Side-chain substitutions in a minibinder directed at Candida albicans EST3

The target is the telomere replication protein EST3 of Candida albicans, taken here as the sequence: MFRSVSLSSLIPFLIIVSIAMQRPENDVPMIMQSSWLVNEVIKSINSNGQYINALIKKDFQPTVLPVSFILRILKFTATTDSKDITAVLADSTHKIFAIFLFFPAIVDFENKYHHRMTYNTRSCLIRIHKANLKFMDKSTVKKCYGRKSDGGLAIAVLEVLEFDIFFKDQYSFINSIENRLKYVYDDVEYNQLCGKKKHKPEYEDLMCDI

The starting design is a helical minibinder of 72 residues: MWDLLDRILYLAQNSDYMSPKEVEYDLKVHHIELKEMLEKMKREGYPEEQIKAMEMLTKAVEKVKNEWIAAN

Predicted starting complex, target first:
């Protein structure tokens, strides 16, 4: 359905404000993302045998360093019937499947920033304040992320409970970056751990809209 | 400020791929945010040219918001 009202008429006004406010043309952050994701995932899986199966009790806490637990949103993939949003996130070396919980993560975000979580947030650097590592079955992974898994019965996903925008990077073209990054699931140690242990999925049979 | 402008630009470029209710929600939110930003700029003594440019954008968003609601 095409609309009779076009929002493109706003673009000239946005240009006028940007010029009047003397906006820097390439205000791109020179923030170096660290390579932390694979190590934290492996640590969480290794501790599973000493705790409940969920690994969900390990909170990601901010460190003293401002760049700790920084991830880039590469893309959003689906919305579940519970209004959770699935996405692909990345550090400097690896990408991982993630699910942003509607409550509390998305609700808190939308209350703080006054826009939908998916609005203009692709390519942003976010800081994770609270997340769990959860396991998702292969059929749900295919539905929500489009990946056909050939390893293990379930894969680890990052369940995000609390995050904020660390830096807005609207002009970053992330497609070439995404193609160069490896999935956590390609890591040798990850596959050895998940091939030896059966992980009961916490996410099964989700109903997703792409 | 730049985050708000970028969010409005994204909406302007992508509204055809959003539901009418999603667009309405975003227009309403951005209009409120613009009014709050404009009042902050006035309180902090921004140059008149900058205030006028922001007023023009705020009125344009309000006009588009009202037109969108009426059409959908």
């Amino acid at each position: 359905m095409f609309r009779s009202v076009s929002l493109s008429s706003l673009i000239p006004f946005l240009i006028i404000v940007s010029i009047a406010m003397q906006r820097p043309e390439n205000d791109v952050p020179m923030i170096m993302q660290s390579s932390w994701l694979v190590n934290e995932v492996i640590k969480s899986i290794n501790s599973n045998g000493q705790y409940i199966n969920a690994l969900i009790k390990k909170d990601f806490q901010p460190t003293v360093l401002p760049v700790s637990f920084i991830l880039r949103i590469l893309k959003f993939t689906a919305t579940t019937d519970s209004k959770d949003i699935t996405a692909v996130l990345a550090d400097s070396t690896h990408k991982i499947f993630a699910i942003f919980l509607f409550f509390p993560a998305i609700v808190d975000f939308e209350n703080k920033y006054h826009h939908r979580m998916t609005y203009n947030t692709r390519s942003c650097l976010i800081r994770i304040h609270k997340a769990n590592l959860k396991f998702m079955d292969k059929s749900t992974v295919k539905k929500c992320y489009g990946r056909k898994s050939d390893g293990g019965l379930a894969i680890a996903v990052l369940e995000v409970l609390e995050f904020d925008i660390f830096f807005k990077d609207q002009y970053s073209f992330i497609n070439s970056i995404e193609n160069r990054l490896k999935y956590v699931y390609d890591d040798v140690e990850y596959n050895q751990l998940c091939g030896k242990k059966k992980h009961k999925p916490e996410y099964e049979d989700l109903m997703c809209d792409i | 400020m730049w985050d708000l402008l970028d969010r409005i630009l994204y909406l302007a470029q992508n509204s055809d791929y959003m539901s009418p209710k999603e667009v309405e929600y975003d227009l309403k939110v951005h209009h409120i945010e613009l009014k709050e930003m404009l009042e902050k700029m006035k309180r902090e003594g921004y140059p008149e040219e900058q205030i006028k440019a922001m007023e023009m954008l705020t009125k344009a968003v309000e006009k588009v918001k009202n037109e969108w609601i009426a059409a959908n």

The starting site is a largely hydrophobic stretch near the target's N-terminus. Target Val5 and Leu7 lead into a helix presenting Leu10, Ile11, Phe13, Leu14, Val17, Ala20 and Met21, followed by a loop bearing Arg23 and Pro24. All three binder helices meet this stretch. Every structure here is computed, and every statement about binding is inferred from those models without measurement. Each variant is compared with the parent, the best design at that point.

(1) Carrying Y10W/S15F, the binder is predicted to bind about as well as the parent, which is kept. Binder Tyr10 has no stable partner, whereas Trp10 lies against target Lys168 and hydrogen-bonds to its backbone. Binder Phe15 keeps the serine's contact with target Leu7 and adds Arg3 and Ser6. The binder shifts, and the added aromatic contacts bring no evident net benefit.

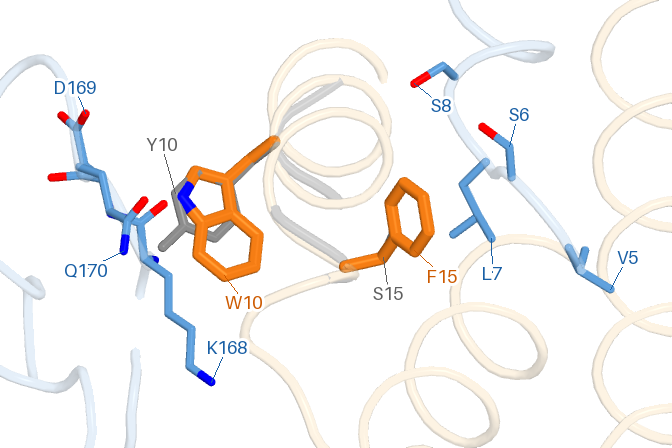
Y10W/S15F near target Ser6, Leu7 and Lys168, with old side chains in gray, new ones in orange and target residues in blue. The close-ups each come from a single predicted structure, whose polar contacts are dashed; a bond that most other predictions lack is treated as absent in the text.

(2) On this prediction, M56Y would leave binding essentially unchanged, and it is not adopted. Methionine and tyrosine at this third-helix position both rest on target Phe13. The pose moves, but pairing aromatic rings appears to offer nothing over the flexible methionine.

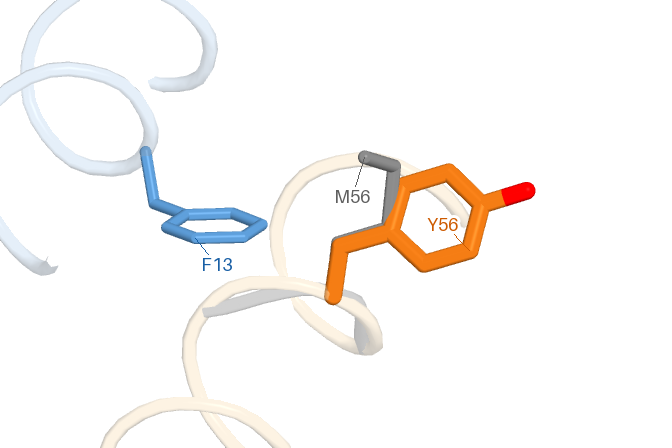
M56Y beside target Phe13, with the old binder superimposed on the new pose.

(3) The predicted affinity with L27M is about unaltered, so the parent stands. In the binder's second helix, Met27 meets target Leu7 as Leu27 does, although the pose adjusts. Either hydrophobic side chain seems adequate to cover this leucine.

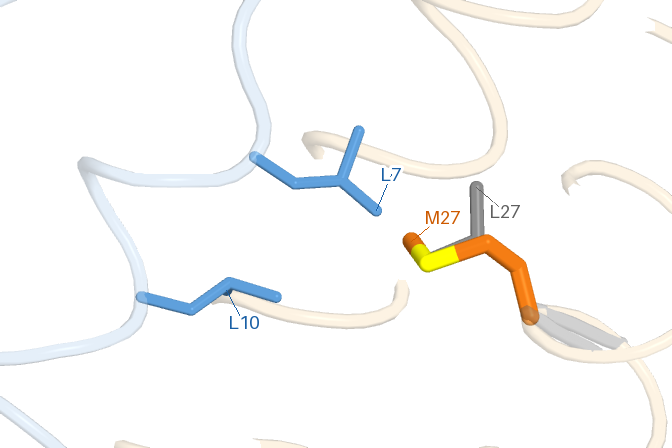
L27M beside target Leu7 and Leu10.

(4) D26N slightly improves computed affinity over the parent and is carried forward. Binder Asp26, in the second helix, has no persistent contact, while Asn26 grazes target Phe167 and Lys168. The pose shifts, and binder Arg7 also reaches target Phe167. An amide keeps the aspartate's size without its charge, which may ease the approach to this surface.

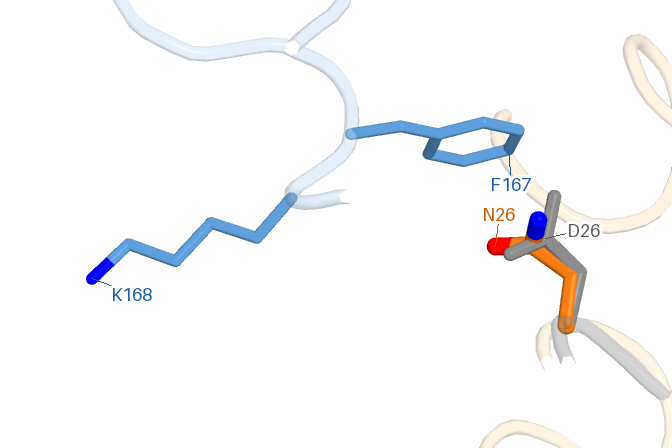
D26N beside target Phe167 and Lys168.

(5) With Y25H, the binder is expected to bind much as the parent does, and tyrosine stays. Binder Tyr25 lies against target Gln170, whereas the smaller histidine finds no regular partner. The first helix gains contacts with target Met30, Gln33 and Phe167, so the loss may be either minor or compensated.

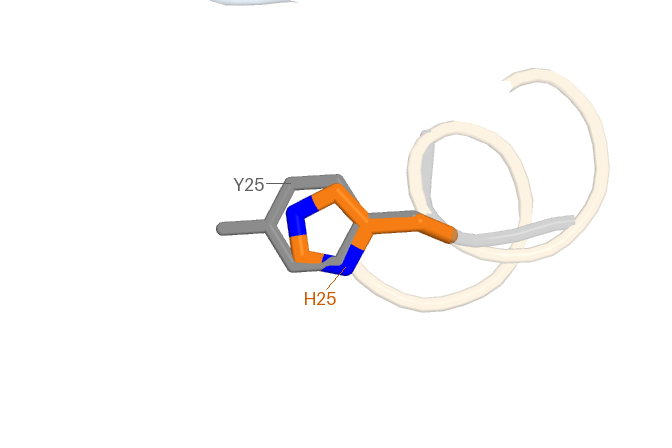
Y25H, with no target residue near enough to be drawn.

(6) As modelled, D6A would make binding weaker, and it is discarded. Binder Asp6, in the first helix, forms a salt bridge with target Arg23 and touches Pro29. Ala6 instead meets target Met32, Val67 and Phe166, while binder Arg7 leaves target Phe167. The new nonpolar contacts apparently fail to repay the lost charge pair and the accompanying rearrangement.

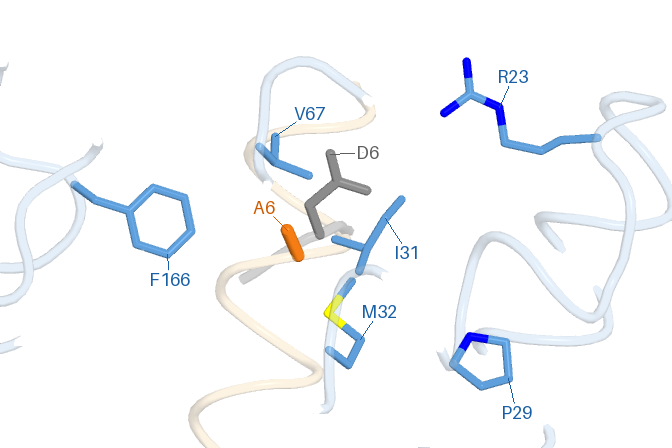
D6A among target Arg23, Pro29, Met32, Val67 and Phe166.

(7) Predicted affinity is improved by S19P, and this variant becomes the parent. Binder Ser19, in the loop between the first two helices, only brushes target Phe173, whereas Pro19 sits against target Tyr171. Proline rings pair well with aromatic faces and also restrict the backbone, and either property could account for the gain.

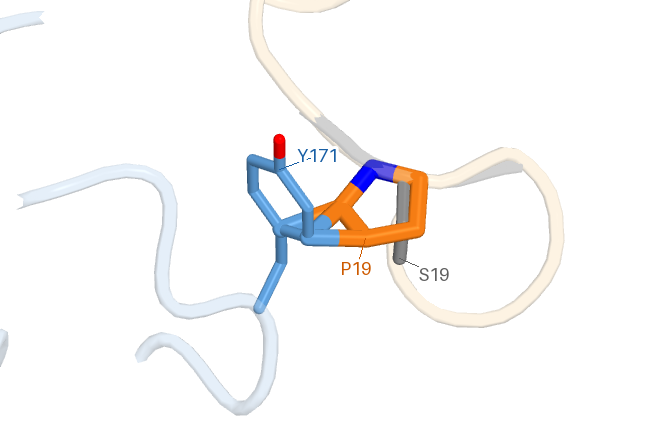
S19P beside target Tyr171.

(8) I8Q/Q50Y greatly diminishes computed affinity versus the parent and is dropped. In the parent, binder Ile8 covers target Leu14, and binder Gln50 lies against target Ala20 and Met21, hydrogen-bonding to the Ala20 backbone. The variant cannot be placed reliably on the target, so its contacts are unknown. A polar group at a hydrophobic contact or a bulky ring replacing the amide could each be responsible.

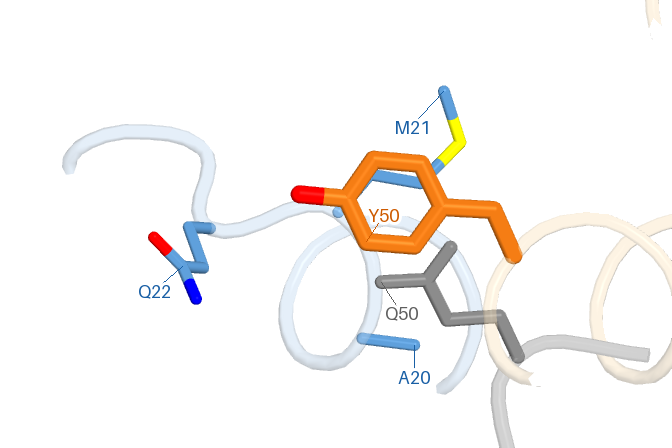
Q50Y near target Ala20, Met21 and Gln22.

(9) Carrying D3E, the design is predicted to be a weaker binder than the parent, which remains. Binder Asp3 lies at the edge of contact with target Arg127, while the longer Glu3 meets target Met32. The pose shifts, and binder Asp6 loses the salt bridge it makes with target Arg127 in this parent. Since charge is conserved, the cost may lie in that rearrangement.

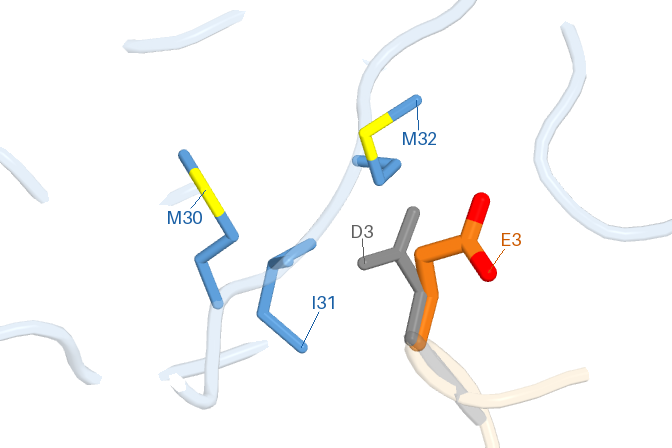
D3E beside target Met30, Ile31 and Met32.

(10) On this prediction, A12V/E22D would make binding stronger, and both substitutions are kept. Binder Ala12 touches only target Leu7, whereas the branched Val12 also reaches Leu10 and Ile11. Binder Glu22 contacts target Tyr171 and hydrogen-bonds to the Gln170 backbone, but sits near the similarly charged Asp169. In the shifted pose, the shorter binder Asp22 lies against target Lys168. Fuller hydrophobic packing and reduced repulsion are both plausible, and this variant cannot separate them.

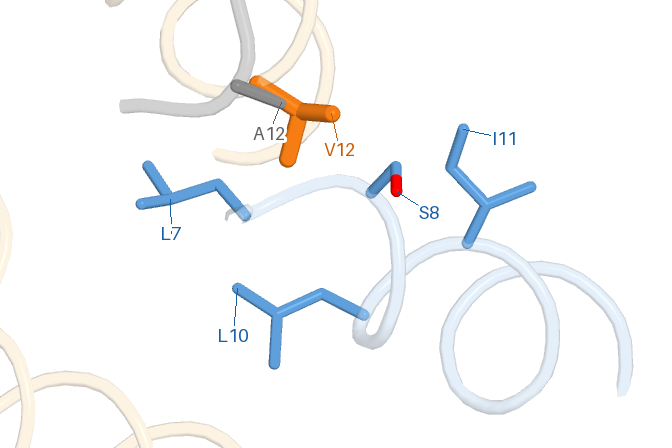
A12V among target Leu7, Ser8, Leu10 and Ile11.

(11) Modelled affinity for M18L is improved, making it the new parent. This binder loop residue stays against target Phe167 and exchanges target Gln170 for Asp169. Leucine is branched and less flexible than methionine, so it may settle on the aromatic ring at a lower conformational cost.

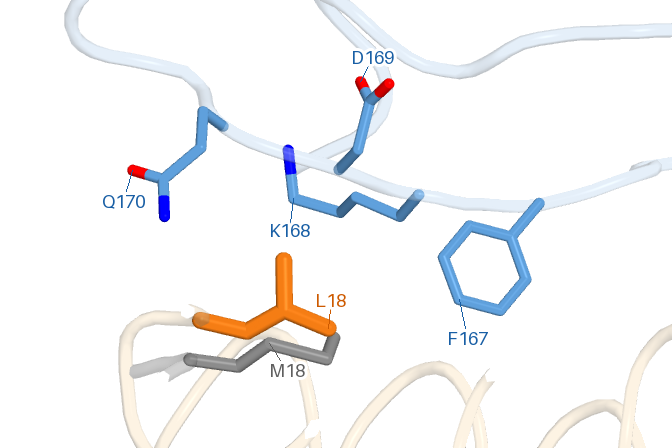
M18L beside target Phe167, Lys168, Asp169 and Gln170.

(12) W2E roughly retains the parent's predicted affinity and is not taken up. Binder Trp2 spreads over target Met21, Arg23 and Pro24, while Glu2 only skims Arg23. Binder Leu5 now reaches target Arg23, and binder Asp6 and Leu9 reach target Val28. These contacts, perhaps with attraction between glutamate and arginine, may offset the missing indole.

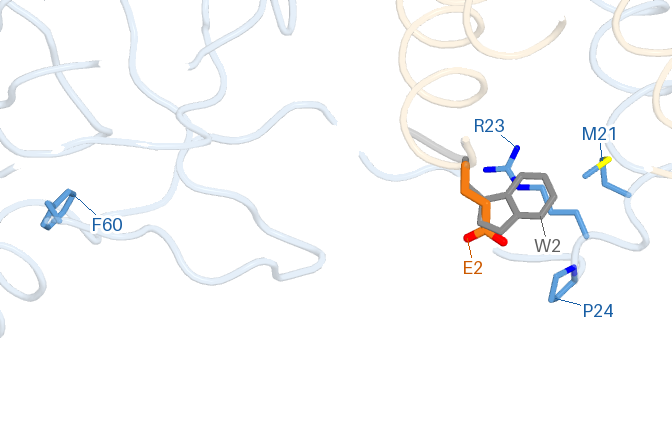
W2E near target Met21, Arg23 and Pro24.

(13) With L18M/Q50L, the binder is expected to be weaker than the parent, so neither substitution is kept. Binder Met18 holds target Phe167 but loses Asp169. Binder Leu50 still meets target Ala20 and Met21 but cannot make the glutamine's hydrogen bond. Reversing the gain of variant 11 could suffice to explain the decline, which leaves the value of that bond uncertain.

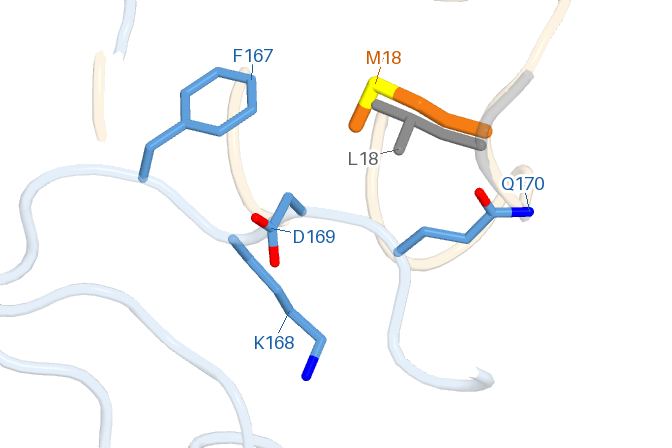
L18M beside target Phe167, Lys168, Asp169 and Gln170.

(14) As computed, L9Y/L18F would make binding far weaker, and the parent stands. Binder Tyr9 keeps the leucine's contact with target Leu14 and adds Met32, while binder Phe18 keeps target Phe167 and trades Asp169 for Leu125. The pose moves, binder Leu5 leaves target Leu14, and binder Arg7 loses its hydrogen bond to the target Phe166 backbone. One or both rings may be too large for the parent's fit.

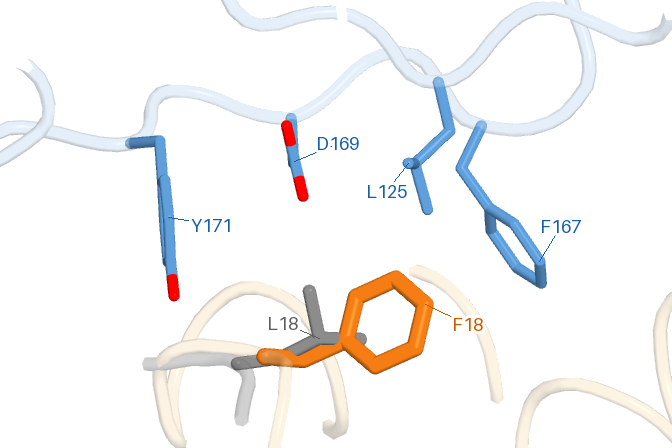
L18F among target Leu125, Phe167, Asp169 and Tyr171.

(15) Predicted affinity for V29K is severely compromised, and valine is kept. Binder Val29, in the second helix, nestles against target Tyr113 and Ile165, which Lys29 scarcely reaches. The hydrogen bond from binder Arg7 to target Phe166 disappears, as does the contact of binder Asp22 with target Lys168. A long, charged side chain seems ill suited to this nonpolar patch.

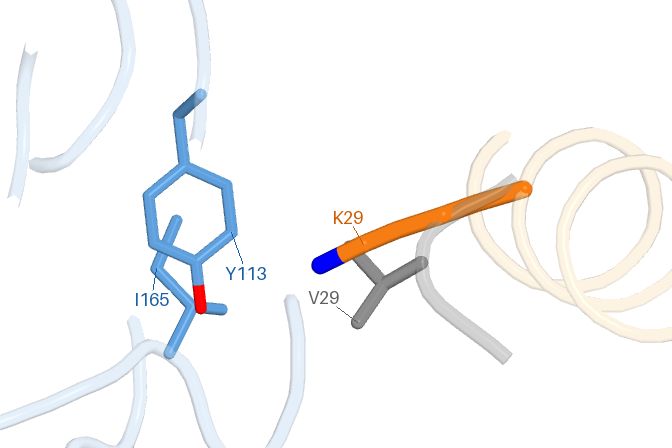
V29K beside target Tyr113 and Ile165.

(16) V29N/E49N leaves modelled affinity far below that of the parent and is rejected. Binder Asn29 keeps no stable hold on target Tyr113 or Ile165, and binder Arg7 and Asp22 suffer the same losses as in variant 15. Binder residue 49 makes only glancing contact with target Ala20 in either form. Although V29N is not isolated, the parallel with lysine suggests that polarity at position 29 is the likelier cause.

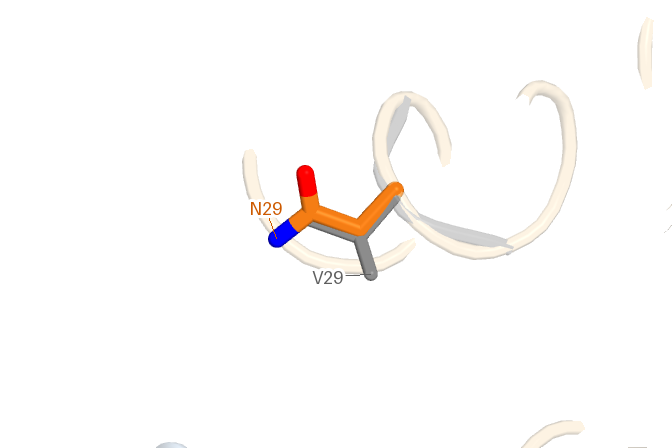
V29N, with no target residue close enough to be shown.

(17) Carrying A53L/M56D, the binder is predicted to be about as strong as the parent, which is retained. In the third helix, Ala53 touches target Ile16 and Val17, while the larger Leu53 meets only Ile16. Binder Asp56 remains against target Phe13. The contacts do not explain why a charge is tolerated beside this ring, and opposing effects of the substitutions cannot be excluded.

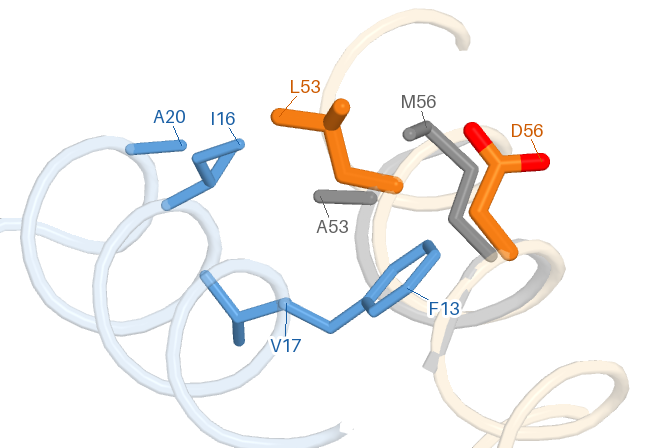
A53L/M56D beside target Phe13, Ile16, Val17 and Ala20.

The best design overall is variant 11, which carries A12V/M18L/S19P/E22D/D26N. It is predicted to bind far better than the starting design, and its interface is modelled with confidence. Its sequence is: MWDLLDRILYLVQNSDYLPPKDVEYNLKVHHIELKEMLEKMKREGYPEEQIKAMEMLTKAVEKVKNEWIAAN

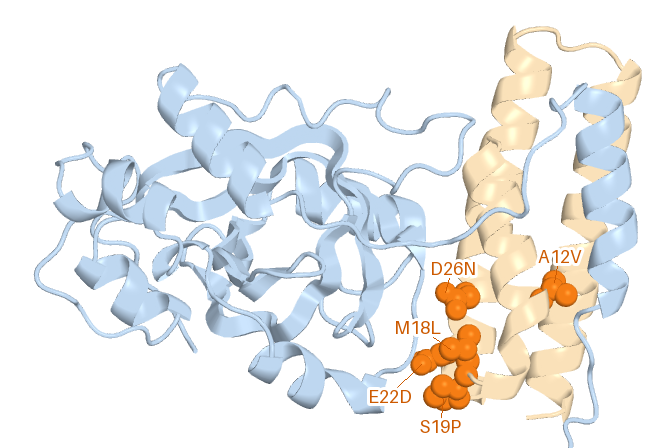
The whole final complex, with the target in pale blue, the binder in pale orange and the side chains that differ from the start as orange spheres.

The predictions favor a binder that covers two surfaces of EST3. The first is the hydrophobic N-terminal stretch, met by binder Leu5, Ile8, Leu9, Val12, Leu57, Val61, Val64 and Trp68, although several of these are never varied. Aliphatic side chains appear to suit it, with binder Val12 spanning target Leu7, Leu10 and Ile11. At its edge, an aspartate at binder position 6 pairs with target Arg23 and is preferred to alanine, while binder Gln50 hydrogen-bonds to the target Ala20 backbone.

The second surface includes target Tyr113 and the segment from Ile165 to Tyr171. Here the predictions favor a compact hydrophobic residue at binder position 29, leucine at 18 and, slightly, a neutral amide at 26. They also favor proline at 19, perhaps for loop shape, since it has no regular target contact in the final model. Binder Asp22, tested only together with Val12, forms a salt bridge with target Lys168.

Binder positions 2, 25, 27, 53 and 56 appear tolerant of the replacements tried. The predictions argue against charged or polar residues at 29, removal of the acid at 6 and lengthening of the acid at 3. They also disfavor aromatic rings introduced together at 9 and 18, and glutamine at 8 combined with tyrosine at 50.